A binder for this site on a toxin from an unclassified Bifidobacterium has two kinds of chemistry to satisfy. Phenylalanine, leucine, methionine and proline offer greasy surfaces to cover, but close beside them lie charged side chains that are costly to pull out of water without a partner. Nothing here is measured in a lab: the structures and the effects of each substitution are all computed predictions.

The target, which may be one domain of the toxin: MFARRNYGGAGEPPPDEGIMWYNIKLFPLNSAMKHGVSKEDMCHVARHPRVIMTLREEPRKELYLGFDTVGRPLEVIVDDMPPGKAIIHAMPMRKKYVPYLRGGQQ

The starting design, an 86-residue minibinder: EEYEFKLTKEELLRFIDRYEEILADGENDDYAFKFDAEKDGDDYKVKLKFYQGSSEEELSPKLRKKFKKIRKKTKKKLKKILKKLD

Structure prediction before any mutation:
Amino acid sequence: MFARRNYGGAGEPPPDEGIMWYNIKLFPLNSAMKHGVSKEDMCHVARHPRVIMTLREEPRKELYLGFDTVGRPLEVIVDDMPPGKAIIHAMPMRKKYVPYLRGGQQ
Amino acid sequence: EEYEFKLTKEELLRFIDRYEEILADGENDDYAFKFDAEKDGDDYKVKLKFYQGSSEEELSPKLRKKFKKIRKKTKKKLKKILKKLD
Repeated sequence: MFARRNYGGAGEPPPDEGIMWYNIKLFPLNSAMKHGVSKEDMCHVARHPRVIMTLREEPRKELYLGFDTVGRPLEVIVDDMPPGKAIIHAMPMRKKYVPYLRGGQQ
Repeated sequence: EEYEFKLTKEELLRFIDRYEEILADGENDDYAFKFDAEKDGDDYKVKLKFYQGSSEEELSPKLRKKFKKIRKKTKKKLKKILKKLD
């Protein structure tokens, strides 16, 4: 499992291909709302993650940690689905992931 | 829901490679997709149709079975598209 930071305030390009990060297509699943997180909020986290952790490399599955539009911490799982990503799961962030927001390698 | 976009030949080959990997993963039955690609000048016009459940609840076994069938058909379609790029 790999974790990387996304410093949203600097405007820097993403570490991989950059351009895909800002303009990727999101495919939020209806079933991803089963824990009460709206598509608007899960998409917000997917576009503005604070931490991205790789759960599986091929096909890529990632856990996104971030905040919704009103500052609530969320965890969001995304699958690779060119030309974008499918959001398959979203829920309030579990306690075990909260320390990652403070930056374990800062 | 349907999406249409243009890819160069190189981008289409990468697109196919990624989806072959995705479709090789037998665990994914929560959604499905179909593709068609046609030459459009020097590029390719690709249509992507996305299939998912209409409900916030768990997908029924019947719907999961349908998505597996769609994915299997899409796997065959990708092989046909790849042969045309030969």

Each mutant is made from, and compared with, the best design so far, called the incumbent.

## F15M in the first helix

With F15M, computed binding goes down sharply. The binder's Phe15 rests against the target's Pro82, whereas the methionine mutant cannot be placed on the target with any confidence. Flat aromatic rings make good partners for proline, and a flexible chain may be a poor replacement. The starting design stays.

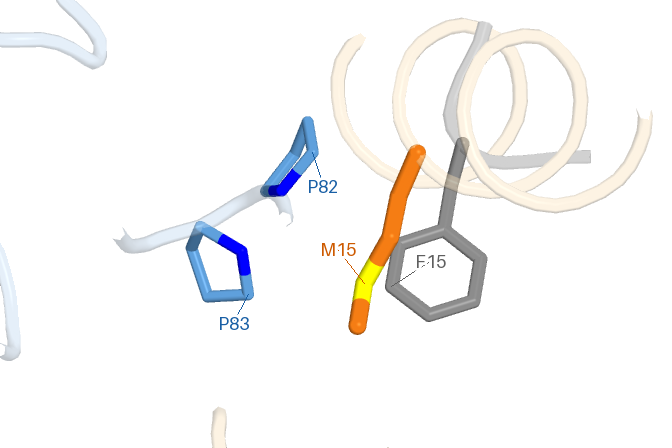
F15M near the target's Pro82 and Pro83, with the old side chain in gray, the new one in orange and target residues in blue. Here and below, any dashes link polar atoms that lie close in one sampled model; the description keeps to bonds found in a majority of the models.

## N28Y in a loop

N28Y is predicted to boost binding greatly. The binder's Asn28 hydrogen-bonds to the target's Asp79. Tyrosine keeps that bond and also lies against the target's Leu29, so one side chain now serves both a polar and a greasy neighbor, a plausible source of the gain.

The binder also repositions. Its Arg18 gains a salt bridge to the target's Asp79 and contact with Pro59, though it comes near the like-charged Arg56, while the binder's Asp25 loses its salt bridge to that arginine. This mutant becomes the incumbent.

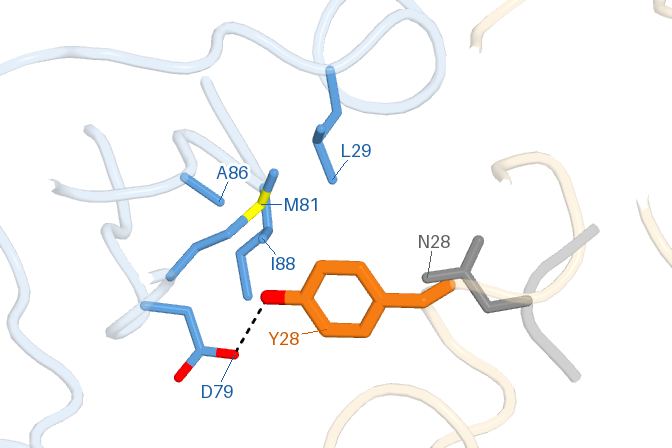
N28Y with the target's Leu29, Asp79, Met81, Ala86 and Ile88, the old binder overlaid on the new pose.

## F50V in the third strand

The modelled interaction gets weaker with F50V. The binder's Phe50 spans three hydrophobic target residues, Phe27, Leu29 and Met81, but valine reaches only Phe27. The binder shifts and its Tyr28 picks up the target's Met81 and Ala86, apparently too little to make up for the missing ring.

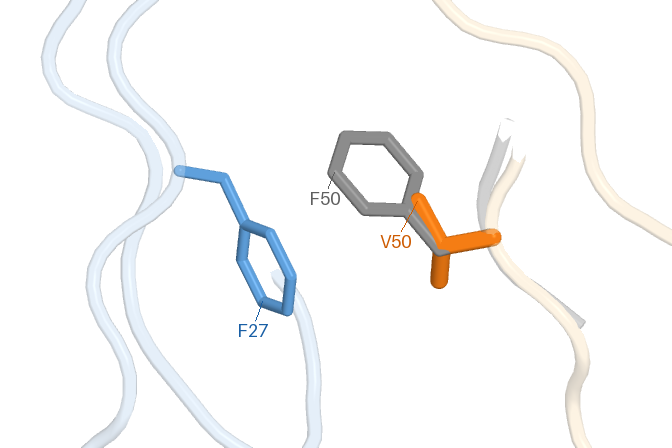
F50V beside the target's Phe27, with the old binder superimposed on the new pose.

## F33M in the second strand

F33M is predicted to impair binding severely. The binder's Phe33 sits against the target's Met81, while methionine only grazes Met81 and Pro82. As the binder moves, its Tyr19 loses both its contact with Met81 and its hydrogen bond to the Pro82 backbone. The rigid ring may therefore support its neighbors as well as touching the target.

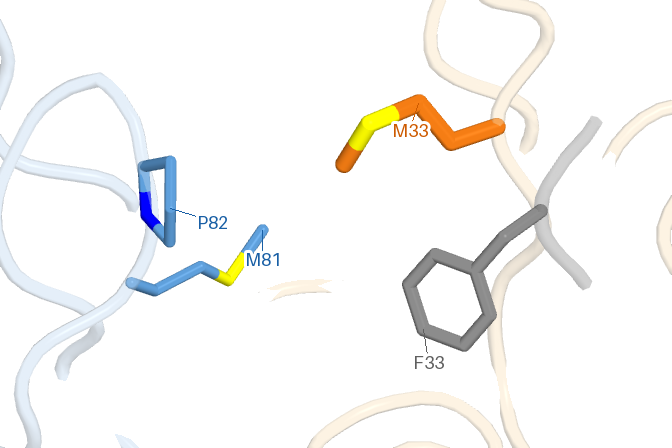
F33M next to the target's Met81 and Pro82.

## Y19F in the first helix

Y19F removes a single hydroxyl, and computed binding goes down steeply. The binder's Tyr19 covers the target's Met81 and Pro82 and hydrogen-bonds to the Pro82 backbone. Phenylalanine retains only the nonpolar contact with Pro82. The hydroxyl probably anchors the ring where it can reach both residues.

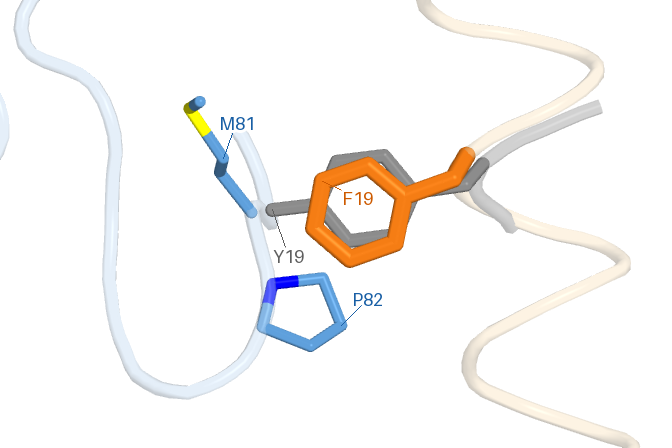
Y19F alongside the target's Met81 and Pro82.

## R18N in the first helix

The R18N mutant is predicted to bind far more weakly. The binder's Arg18 forms salt bridges with the target's Asp79 and Asp80, hydrogen-bonds to the Asp80 backbone, and lies against Pro59, Asp80 and Pro82. Asparagine, in a different binding arrangement, touches Pro59 and hydrogen-bonds to Glu58 instead. It seems to lack both the reach and the charge to hold the two aspartates.

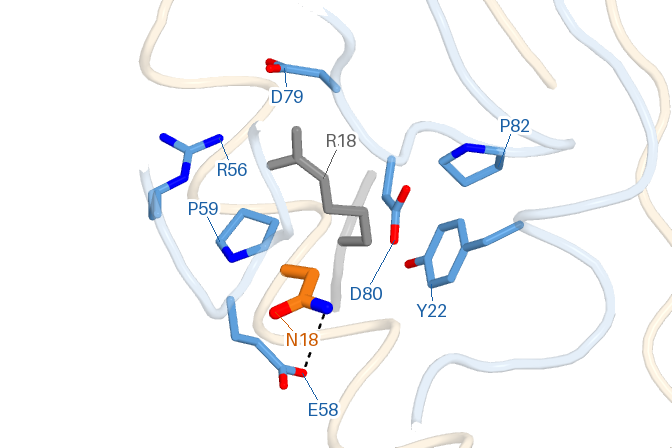
R18N among the target's Tyr22, Arg56, Glu58, Pro59, Asp79, Asp80 and Pro82.

## E21P in the first helix

Under E21P, the modelled interaction gets much weaker. The binder's Glu21 only brushes the target's Pro59, and proline makes no lasting contact, so little is lost directly. But proline cannot donate a backbone hydrogen bond and likely distorts the helix carrying Arg18 and Tyr19. The binder settles differently, trading several contacts elsewhere. The N28Y design remains the incumbent.

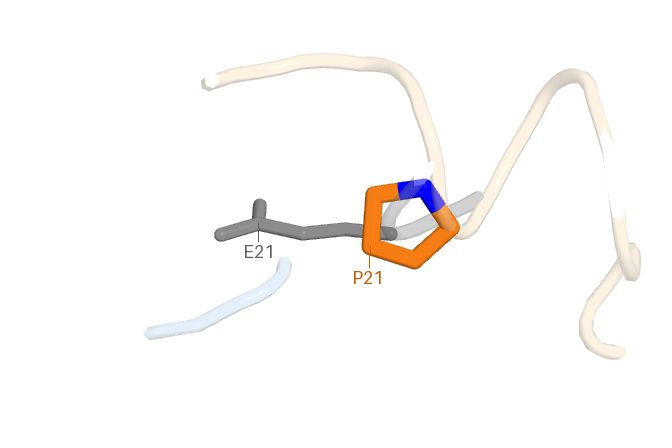
E21P with the old binder overlaid on the new pose and no target residue near enough to draw.

## E21Q in the first helix

E21Q is predicted to improve binding. Glutamine skims the target's Pro59 just as glutamate does, so the contacts do not explain the gain. One possibility is that it removes a negative charge near an acidic part of the target while, unlike proline, preserving the helix; in the starting design, this glutamate lies close to the target's Glu58. The new incumbent carries N28Y and E21Q.

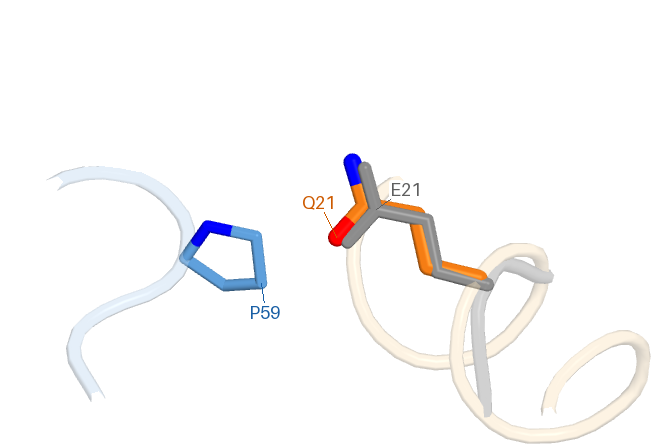
E21Q near the target's Pro59.

## Q52A in a loop

Computed binding goes down a long way with Q52A. The binder's Gln52 hydrogen-bonds to the backbone of the target's Pro28 and Asn30 and leans against Asn30. Alanine has no side-chain amide to do this and keeps no steady contact. The binder shifts and its Arg18 loses the salt bridge to the target's Asp80, suggesting that this loop helps hold the wider interface in register.

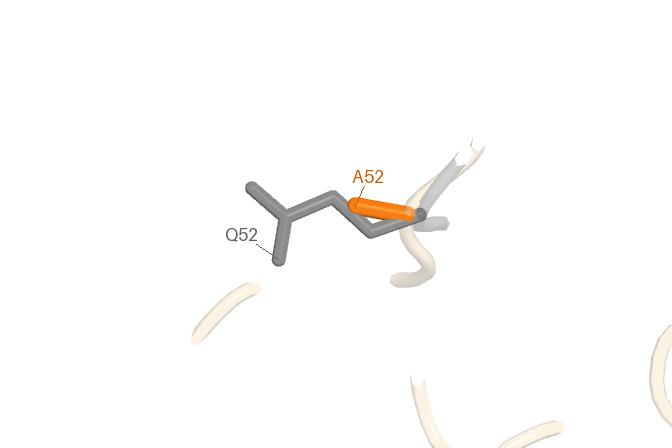
Q52A with the old binder superimposed on the new pose and no target residue within drawing range.

## Y3S in the first strand

Y3S leaves computed binding about the same. The binder's Tyr3 lies against the target's Lys25 and Phe27, whereas serine makes only glancing contact with these and Pro83. Evidently a large ring can touch the target without contributing much. With no clear gain, the incumbent keeps its tyrosine.

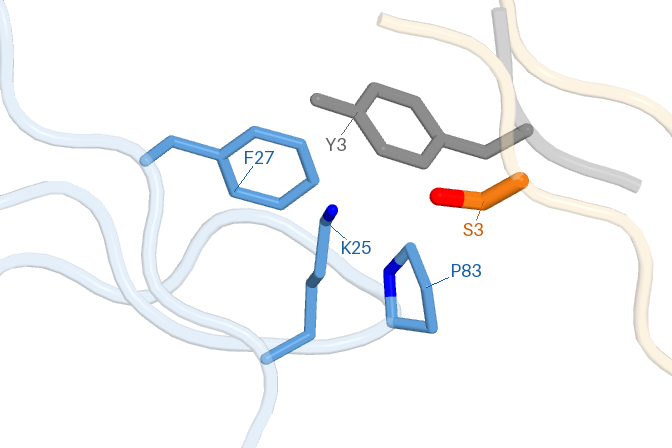
Y3S with the target's Lys25, Phe27 and Pro83.

## F5Y in the first strand

F5Y is predicted to diminish binding greatly. Either ring at binder position 5 meets the target's Pro83, so that contact does not account for the drop. Elsewhere, the binder's Tyr31 loses its hydrogen bonds to the target's Ser31, and the binder's Leu48 comes away from the target's Phe27. The added hydroxyl may disturb how the binder's own side chains fit together.

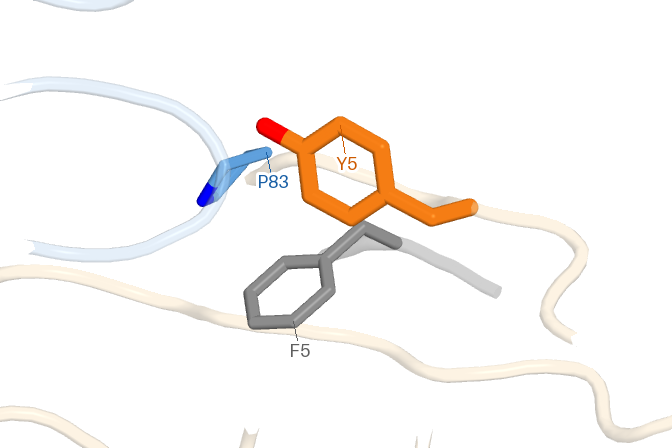
F5Y beside the target's Pro83.

## F50V with Gln21 in place

Made on the current incumbent, F50V is predicted to bind much more weakly. Once again, phenylalanine covers the target's Phe27, Leu29 and Met81, and valine only Phe27. This time the binder's Tyr19 also loses Met81 as the complex rearranges. Both backgrounds suggest that valine is too small for this patch.

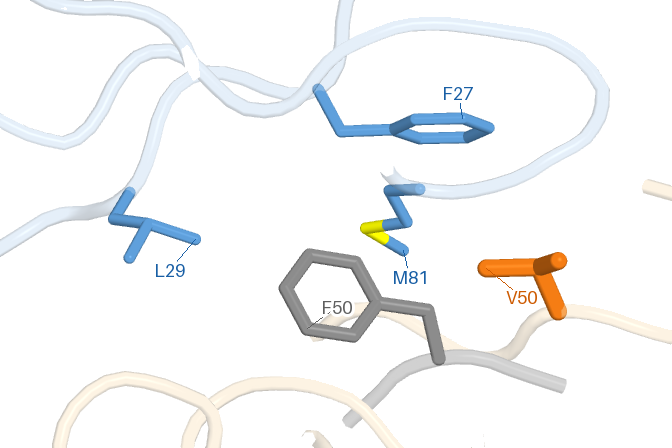
F50V with the target's Phe27, Leu29 and Met81.

## Y19W in the first helix

The modelled interaction gets far weaker with Y19W. Tryptophan keeps tyrosine's contact with the target's Met81, but neither touches Pro82 nor bonds to its backbone, and the binder moves. Phenylalanine and tryptophan each retain just one of the two neighbors and both lose the hydrogen bond, pointing to a need for tyrosine's particular geometry.

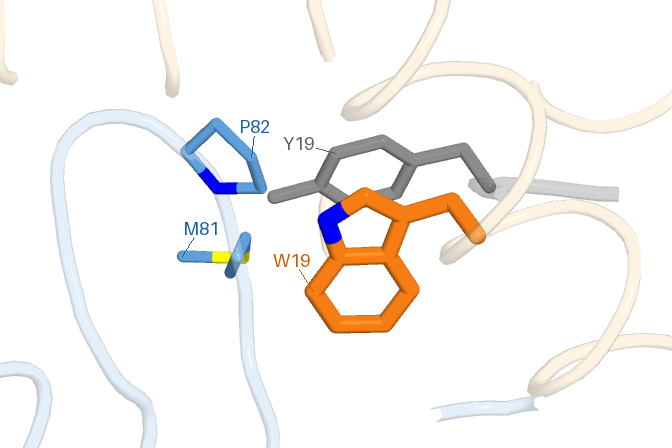
Y19W next to the target's Met81 and Pro82.

## I22F in the first helix

I22F is predicted to impair binding heavily. The binder's Ile22 nestles against the target's Met81, but with phenylalanine no reliable complex emerges. There are thus no new contacts to inspect, though the larger ring may crowd a spot already shared by the binder's Tyr19, Phe33 and Phe50.

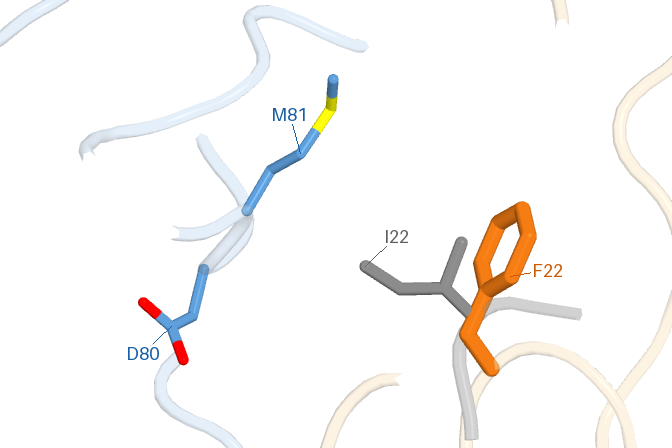
I22F near the target's Asp80 and Met81, with the mutant overlaid on the earlier design's pose.

## F15M with Tyr28 and Gln21 in place

On this background, F15M makes computed binding go down sharply. The mutant does dock this time, with methionine touching the target's Pro82 as phenylalanine does, while the binder's Tyr3 loses the target's Lys25. Those contacts explain little, especially given the Y3S result. Both F15M mutants suggest that the ring's shape matters, either against the proline or within the binder.

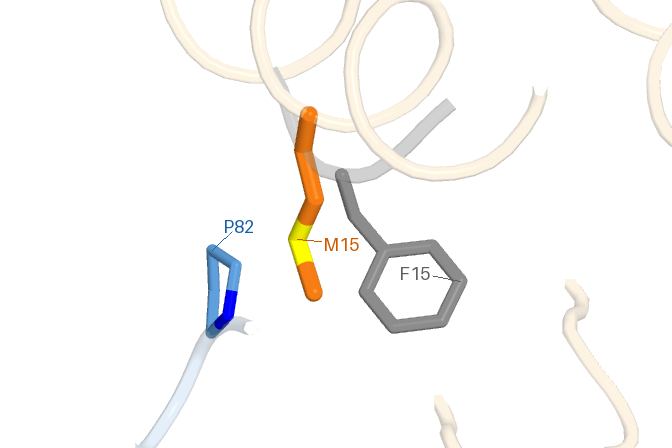
F15M beside the target's Pro82.

## R18P in the first helix

R18P is predicted to diminish binding drastically. The binder's Arg18 bridges the target's Asp79 and Asp80, while the proline mutant has no dependable placement on the target. Like asparagine, proline offers no charge for these acids, and it probably strains the helix too.

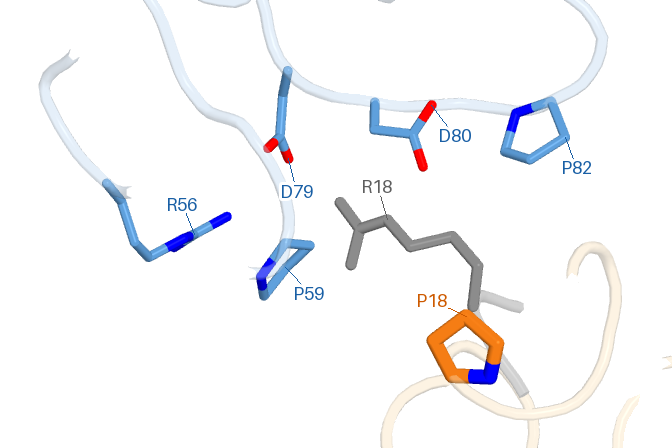
R18P with the target's Arg56, Pro59, Asp79, Asp80 and Pro82, the mutant superimposed on the earlier design's pose.

## What the target wants

The best design carries N28Y and E21Q. It has a confidently modelled interface and is predicted to bind much more tightly than the starting design.

Its sequence: EEYEFKLTKEELLRFIDRYEQILADGEYDDYAFKFDAEKDGDDYKVKLKFYQGSSEEELSPKLRKKFKKIRKKTKKKLKKILKKLD

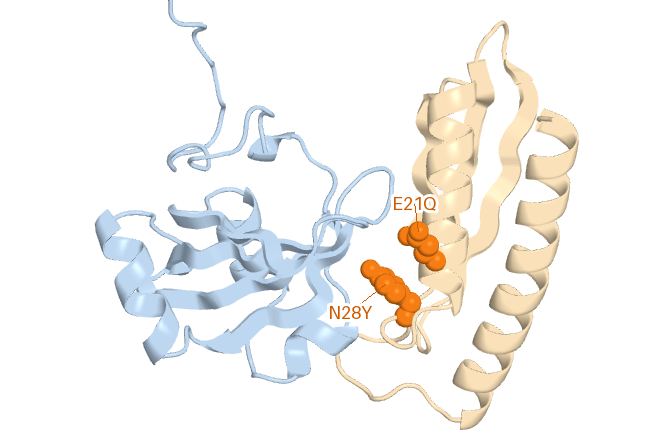
The whole final complex, with the target in pale blue, the binder in pale orange and the side chains that differ from the start as orange spheres.

The predictions favor a closely fitted hydrophobic cover over the target's Phe27, Leu29, Met81, Pro82 and Pro83. In the binder, that means phenylalanine at positions 5, 15, 33 and 50, with the more compact isoleucine at 22.

They also favor well-placed polar groups around that cover. The binder's Arg18 pairs with the target's Asp79 and Asp80, and its Gln52 bonds to the target backbone at Pro28 and Asn30. Two binder tyrosines combine nonpolar contact with a hydrogen bond: Tyr19 to the target's Pro82 backbone, and Tyr28 to its Asp79. At the margins, binder position 21 does better with neutral glutamine than with glutamate, and position 3 tolerates serine.

The changes to avoid, by these predictions, are proline in the first helix, methionine or valine in place of the central rings, extra bulk at binder positions 19 or 22, and short side chains at 18 or 52. Even a hydroxyl needs the right setting, since it is favored at position 19 and disfavored at position 5.